# Nanobody variants against a STAS domain-containing protein

The nanobody covers a mostly helical surface of its target, a STAS domain-containing protein. Leucines, a phenylalanine, an isoleucine and a valine give this site a hydrophobic character, and they share it with an arginine, a lysine and several polar residues.

Target sequence: MKIEKTLEGKTLTVKLDGRLDTNTTPKVEEELKEILPGVEDLVLDFGDLKYISSAGLRLILSTQKTMNQQGSLVIRNVNDMVMEIFETTGFDDVLTIE

Starting nanobody: QWQLVESGGGLVQAGGSLRLSCTASGFSISNFIAGWYRQTAGNEREWVALISSDLVTIYADSVKGRFTISRDNAKNTVYLQMNSLKPEDTAVYYCTAIGRRAVTGLITAYWGQGTPVTVSS

Computed backbone of the complex, before any changes:
């Protein structure tokens, strides 16, 4: 899993490359916890994200809760596989996907 | 063999309260994300609330401050406490559980059959 972070003012873009699963989610969670304070606009770029598991969905849910308190969360570049997971689980109604 | 069964719906006056329950059978809900969606006639379902296995909760803006989601893993049950009900809350409420299915290893969503709620003015 590669994690690229770009902070411009109060907008943070995080690009995830790989799989968001039980093995990789703890590292992503830790890195988000350290950088999210003060961020008003979070963009998660899924352009190279190949898969998301239930552990990944839990991380996305907790990240959405954090951003409900301090700004906004937008998910971008979701592939067909991950979009199908969102649609079948109802997360497409929870999240802002562009 | 798996089921989610909702209960607690009914007719209530505006300003009133209801508590919905959703009990899982055939599987343990403890490691699942659980939640509630609702649907009015002729519309797509609408997210209401989700609760994770580690008790993180999120709510749709339309219900925030009025509805509370909770879970009791020992009873294999998820609850939605609905206070200060409005006519706009009239819908069929569906329970969901989202997680890895042990047999297949694939992420899946289980859905209940729904419990109707009518809020009269």
């Amino acid at each position: 899993m590669k994690i690229e972070k770009t902070l411009e003012g109060k907008t943070l873009t995080v690009k995830l490359d790989g799989r968001l699963d039980t093995n990789t989610t703890p590292k992503v969670e830790e890195e988000l916890k350290e950088i999210l304070p003060g961020v008003e606009d979070l963009v998660l770029d899924f352009g190279d994200l190949k898969y998301i598991s239930s552990a990944g969905l839990r991380l996305i849910l907790s990240t959405q809760k954090t951003m409900n308190q301090q700004g906004s969360l937008v998910i971008r570049n979701v592939n067909d596989m991950v979009m199908e997971i969102f649609e079948t689980t109802g997360f497409d109604d929870v999240l802002t996907i562009e | 063999q798996w089921q989610l069964v909702e209960s607690g719906g009914g007719l209530v006056q505006a300003g009133g309260s209801l508590r919905l329950s959703c009990t899982a059978s055939g599987f343990s809900i403890s490691n699942f994300i659980a939640g509630w969606y609702r649907q009015t006639a002729g519309n797509e379902r609408e997210w209401v609330a989700l609760i994770s296995s580690d008790l993180v909760t999120i709510y749709a803006d339309s219900v925030k401050g009025r509805f509370t989601i909770s879970r009791d893993n020992a009873k294999n049950t998820v609850y939605l406490q609905m206070n200060s009900l409005k006519p706009e809350d009239t819908a069929v409420y569906y329970c969901t559980a989202i997680g890895r299915r042990a047999v297949t290893g694939l992420i899946t969503a289980y859905w209940g059959q729904g419990t109707p709620v009518t809020v009269s003015s």

All structures and effects on binding described here are computed predictions, not measurements. Residues are numbered sequentially along each chain, not by an antibody scheme. Every edit is in the binder, and each mutant is built from and compared with the working design, the best so far.

## 1. What does I107T in CDR3 do?

Result: Computed binding goes down sharply. Binder Ile107 rests against target Ser53, Ser54, Leu57 and Ile85, whereas the mutant cannot be placed reliably. The smaller, more polar threonine probably covers this partly hydrophobic spot less well here. The starting sequence remains the working design.

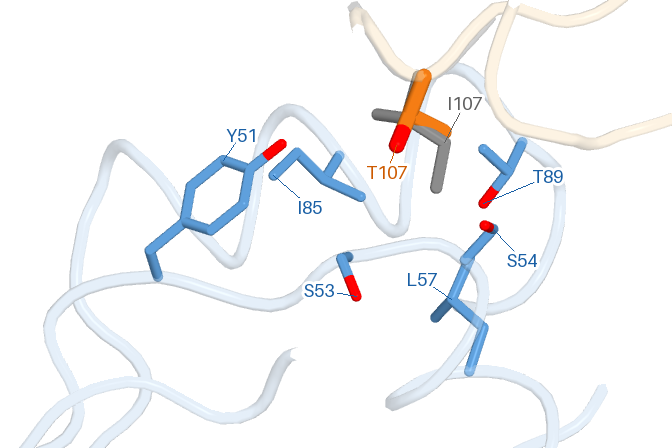
I107T laid onto the earlier design's pose, with the old side chain gray, the new one orange and target residues, including Ser54, Leu57 and Ile85, blue. Throughout, dashed lines are the polar contacts of just the one model drawn; the text counts only contacts that most of the models share.

## 2. How do G99L and A109D in CDR3 fare together?

Result: The pair is predicted to be very harmful and is dropped. Binder Gly99 only grazes target Ser54, as binder Ala109 does target Thr88 and Thr89. The mutant has no dependable binding arrangement. Added bulk, added charge or both could be responsible.

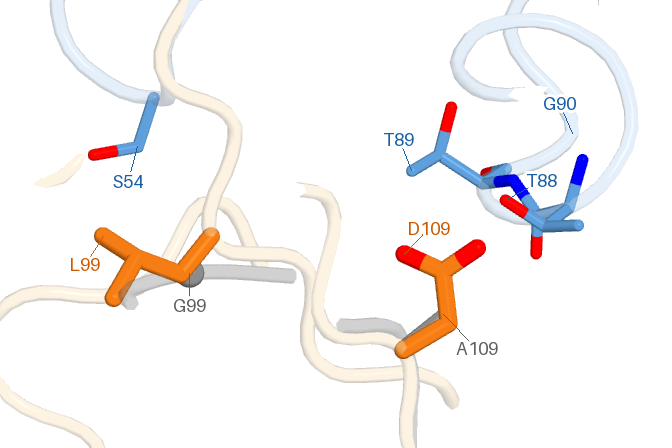
G99L and A109D overlaid on the earlier pose, with target Ser54, Thr88, Thr89 and Gly90.

## 3. What happens with I33H in CDR1?

Result: This edit is expected to reduce affinity greatly. Binder Ile33 nestles against target Leu57, Arg58 and Phe91, but with histidine the complex becomes uncertain. A flat, polar ring may be a poor substitute for a branched hydrocarbon among these largely nonpolar contacts. Isoleucine stays.

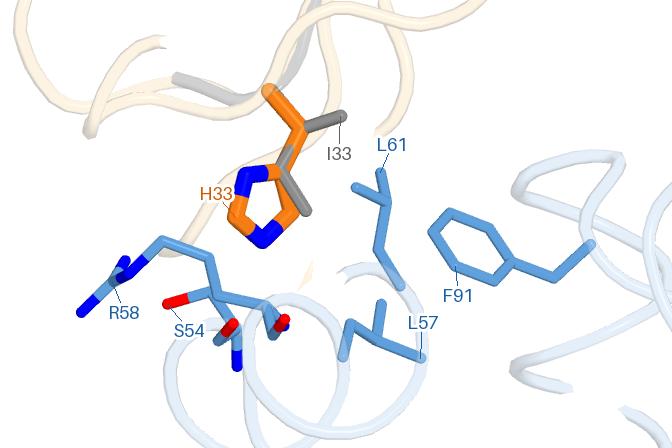
I33H superimposed on the earlier pose, near target Leu57, Arg58 and Phe91.

## 4. What is the effect of G99A in CDR3?

Result: Computed binding falls steeply, so glycine is kept. Binder Gly99 lightly touches target Ser54, and alanine makes no lasting contact. So small a contact change does not explain the loss. The loop may need a backbone shape that favors glycine, or may lack room for even a methyl group.

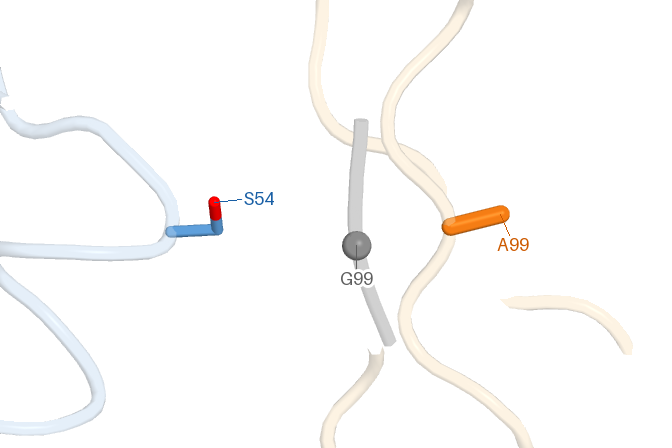
G99A beside target Ser54.

## 5. How does I33S in CDR1 compare?

Result: Serine is predicted to be very harmful and is not retained. No reliable complex replaces the one in which binder Ile33 meets target Leu57, Arg58 and Phe91. Small serine and larger histidine both fare badly, which suggests that this position needs hydrophobic bulk.

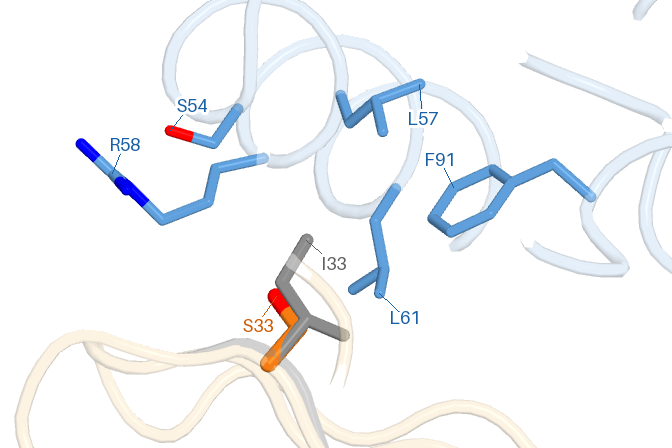
I33S laid onto the earlier pose, among target Leu57, Arg58, Leu61 and Phe91.

## 6. What follows from I58L in CDR2?

Result: The edit is expected to enhance affinity. Binder Ile58 lies against target Leu61 and Lys65, while leucine lies against target Gln64 and Lys65. Leucine is the same size but branches farther from the backbone, which may fit better along the carbon stems of these long polar side chains. I58L joins the working design.

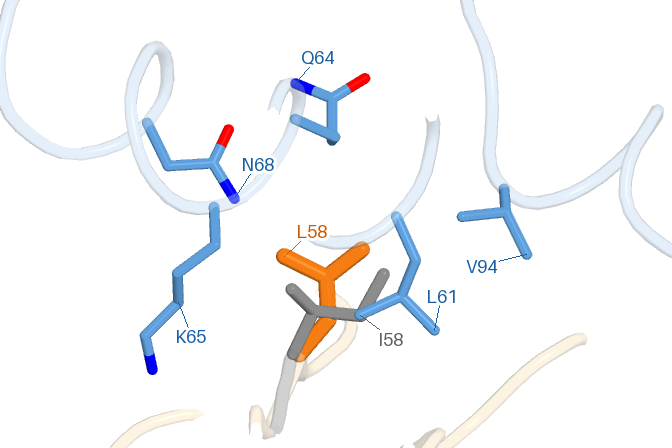
I58L with target Leu61, Gln64, Lys65, Asn68 and Val94.

## 7. What does I107T do with I58L in place?

Result: Computed binding again goes down sharply. Binder Ile107 contacts target Ser53, Ser54 and Leu57 in the working design, and the mutant's position on the target is uncertain. The CDR2 edit apparently does not make up for losing this CDR3 packing, so the working design is unchanged.

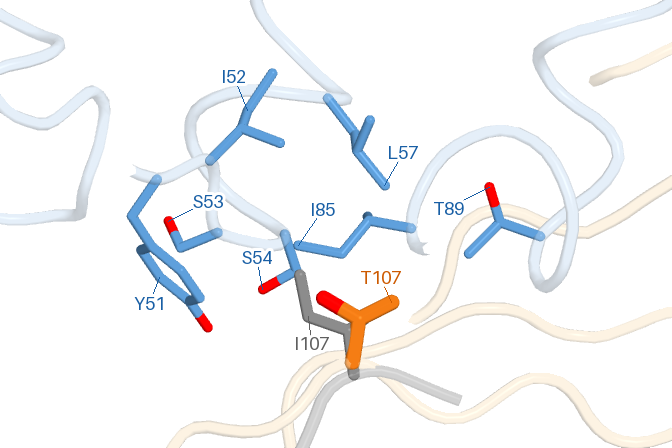
I107T overlaid on the earlier pose, near target Ser53, Ser54 and Leu57.

## 8. How does I98P in CDR3 fare?

Result: Proline is expected to reduce affinity greatly and is set aside. Binder Ile98 presses against target Thr89 and Phe91, but the mutant yields no convincing complex. Proline has a shorter reach, restricts the backbone and lacks an amide hydrogen, so it could disturb both the packing and the base of the loop.

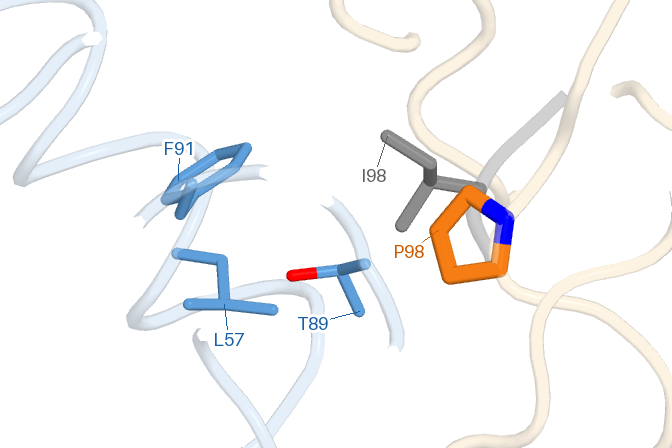
I98P with target Leu57, Thr89 and Phe91.

## 9. What happens with T108I in CDR3?

Result: Computed binding goes up, and T108I is carried forward. Neither threonine nor isoleucine touches the target consistently, so the contacts do not explain the gain. An indirect effect on the shape of CDR3 is possible.

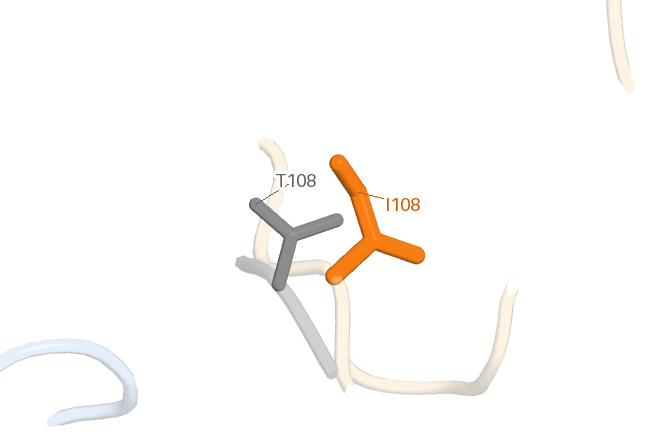
T108I, with no target residue close enough to be drawn.

## 10. What do S53D in CDR2 and I107T in CDR3 do together?

Result: The pair is predicted to be helpful, and both edits enter the working design. Binder Ser53 only brushes target Arg58, whereas aspartate rests against it and forms a salt bridge. Binder Ile107 contacts target Ser54, Leu57, Ile85 and Thr89, while threonine instead hydrogen-bonds to target Tyr51 and the backbone of target Ser54.

Neither edit can be credited alone. I107T is predicted to be very harmful in mutants 1 and 7, so context seems to matter: the salt bridge or the neighboring binder Ile108 may help the threonine hydroxyl find partners.

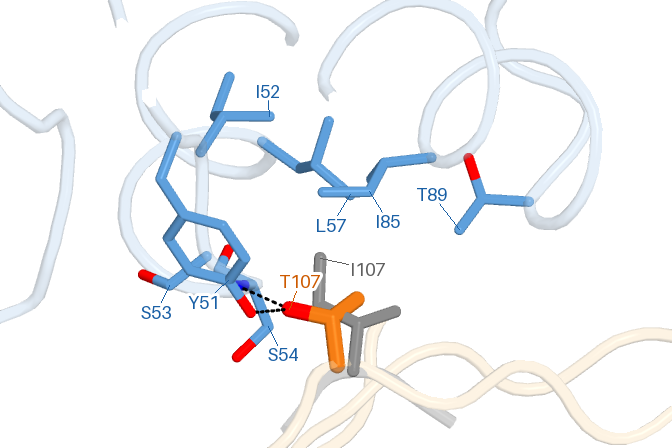
I107T with target Tyr51, Ser54, Leu57, Ile85 and Thr89.

## 11. How do L50E in CDR2 and A109G in CDR3 fare?

Result: Computed binding drops a long way, and neither edit is kept. Binder Leu50 sits against target Leu61, Phe91 and Val94, and binder Ala109 against target Thr89. The mutant cannot be positioned with confidence. Burying glutamate in that hydrophobic patch is a plausible cause, though losing the alanine methyl group may also contribute.

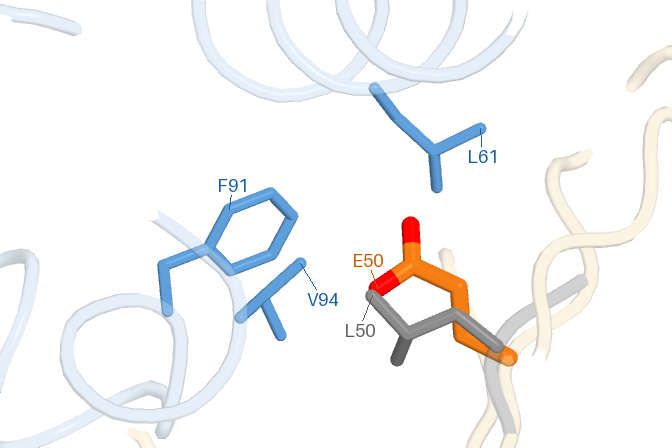
L50E superimposed on the earlier pose, with target Leu61, Phe91 and Val94.

## 12. What is the effect of R100D in CDR3?

Result: This charge reversal is expected to enhance affinity and is adopted. Binder Arg100 just reaches target Thr22 and Ser54. Aspartate settles against target Ser54 and hydrogen-bonds to its side chain and backbone, suggesting that a short hydrogen-bond acceptor suits this spot.

Nearby, binder Leu106 gains contact with target Tyr51. Binder Thr107 now touches target Ile85 but gives up its hydrogen bond to the backbone of target Ser54.

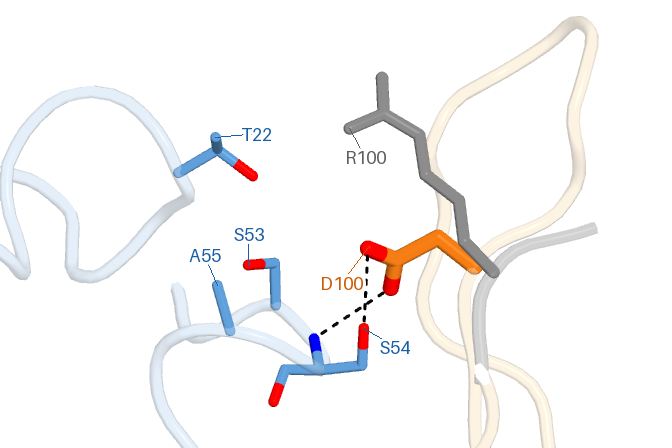
R100D with target Thr22, Ser53, Ser54 and Ala55.

## 13. What follows from S52D in CDR2 with A109D in CDR3?

Result: Together they are predicted to be harmful, and both are left out. Binder position 52 goes from a glancing touch to fuller contact with target Arg58. Binder Asp109 meets target Thr88 as well as Thr89, which alanine already touches. The added contact may not repay the cost of stripping water from charged groups, as neither aspartate forms a salt bridge. Their separate effects are unknown.

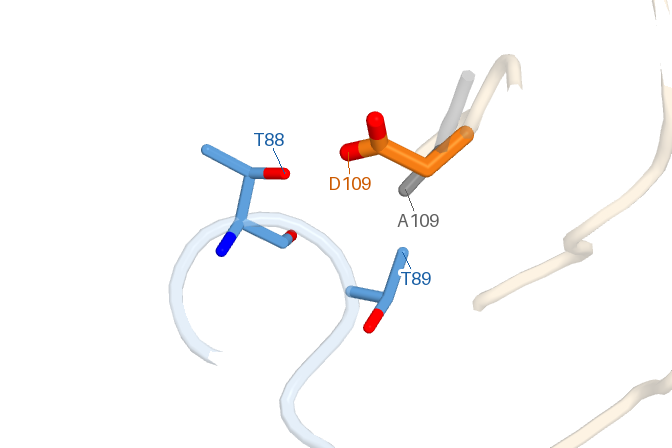
A109D beside target Thr88 and Thr89.

## 14. What happens with I33D in CDR1 and L58W in CDR2?

Result: The combination is expected to reduce affinity greatly and is discarded. Binder Ile33 contacts target Leu57 and Arg58, and binder Leu58 contacts target Gln64 and Lys65, but the mutant has no trustworthy placement. The loss fits the other polar replacements of binder Ile33, although bulky tryptophan could add trouble of its own.

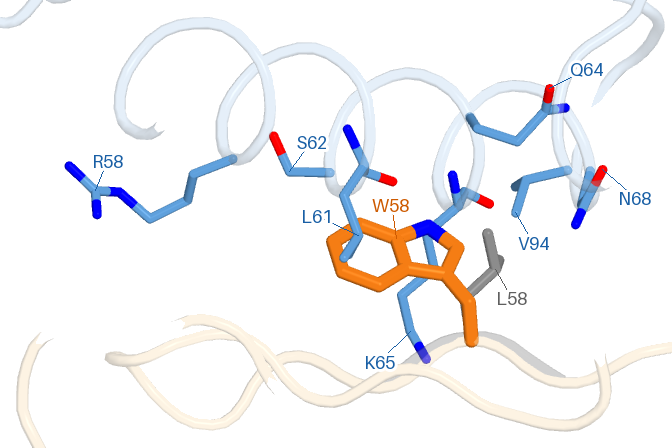
L58W laid onto the earlier pose, near target Leu61, Gln64 and Lys65.

## 15. How does V56Y in CDR2 compare?

Result: Computed binding goes down, so valine stays. Binder Val56 fits against target Leu61, Ser62 and Lys65, of which tyrosine keeps only Lys65. Binder Thr57 also loses a hydrogen bond to that lysine. The large ring probably cannot sit as snugly against the helix.

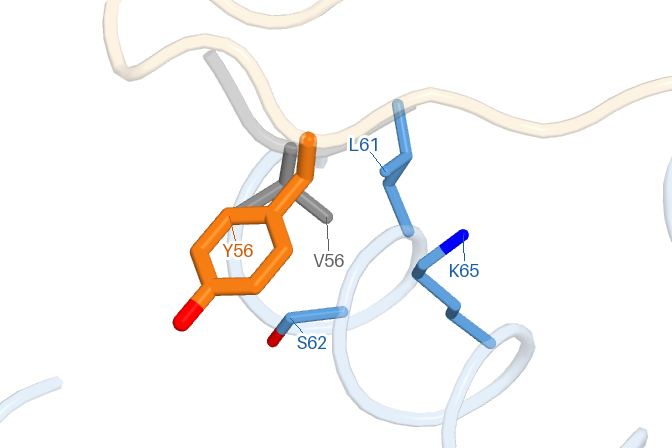
V56Y with target Leu61, Ser62 and Lys65.

## 16. What does D53S in CDR2 do?

Result: Restoring serine is predicted to be harmless but brings no gain, so the working design keeps Asp53. The salt bridge and packing with target Arg58 give way to a faint touch. That bridge therefore seems dispensable here, and binder Thr107 apparently does not depend on it with Ile108 and Asp100 present in the same loop.

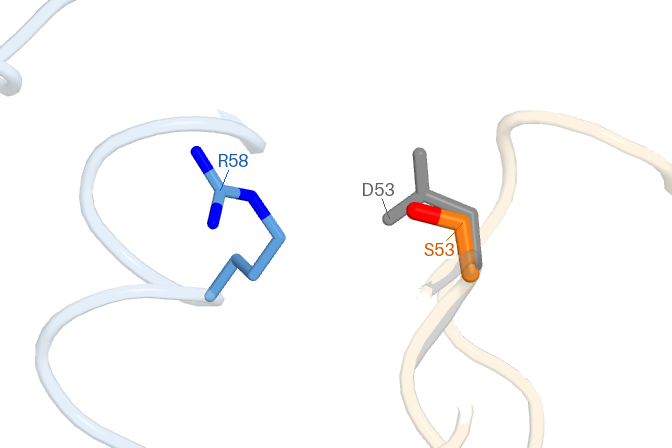
D53S beside target Arg58.

## 17. How does L106E in CDR3 fare?

Result: Computed binding stays about the same, and leucine is retained. Binder Leu106 leans on target Tyr51, which glutamate hardly reaches. This contact seems to contribute little, and the new charge may remain comfortably in water.

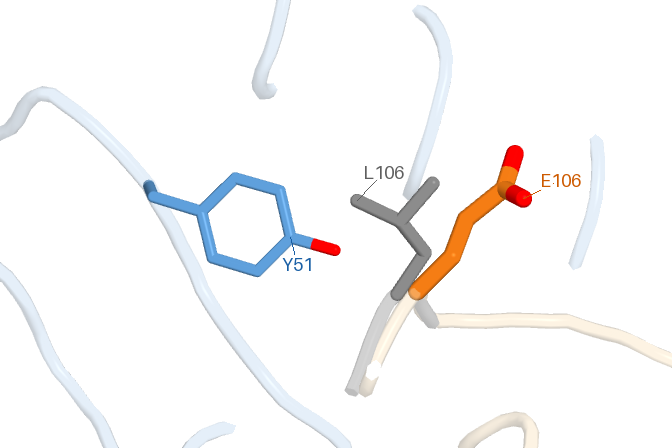
L106E beside target Tyr51.

## What this target wants from a binder

The best design overall carries S53D, I58L, R100D, I107T and T108I, and its computed binding is far better than that of the start.

Final nanobody: QWQLVESGGGLVQAGGSLRLSCTASGFSISNFIAGWYRQTAGNEREWVALISDDLVTLYADSVKGRFTISRDNAKNTVYLQMNSLKPEDTAVYYCTAIGDRAVTGLTIAYWGQGTPVTVSS

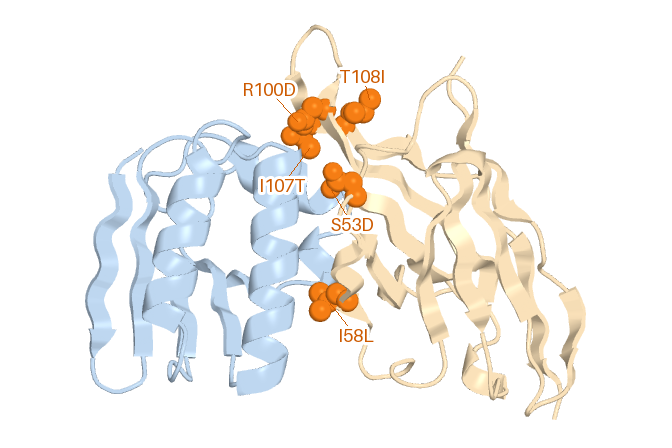
The whole final complex, with the target pale blue, the binder pale orange and side chains that differ from the start as orange spheres.

The predictions favor a hydrophobic center: binder Ile33 against target Leu57 and Arg58, binder Ile98 against target Thr89 and Phe91, and probably binder Leu50 against target Leu61, Phe91 and Val94. Along the helix bearing target Lys65, they favor compact valine at binder position 56 and leucine over isoleucine at 58.

Around target Tyr51 and Ser54, they favor short hydrogen-bonding side chains: binder Asp100 and, conditionally, Thr107, which fares well only in designs that also carry Ile108. Binder Thr57 hydrogen-bonds to target Lys65, and binder framework residues Tyr37, Arg45 and Trp111 to the target backbone, though no mutant edits these positions. Binder positions 53 and 106 appear more forgiving.

The predictions argue against polar residues at binder position 33, proline at 98, tyrosine at 56 and replacing Gly99. Acidic residues at binder positions 50, 52 and 109 also deserve caution, although that evidence comes only from paired edits.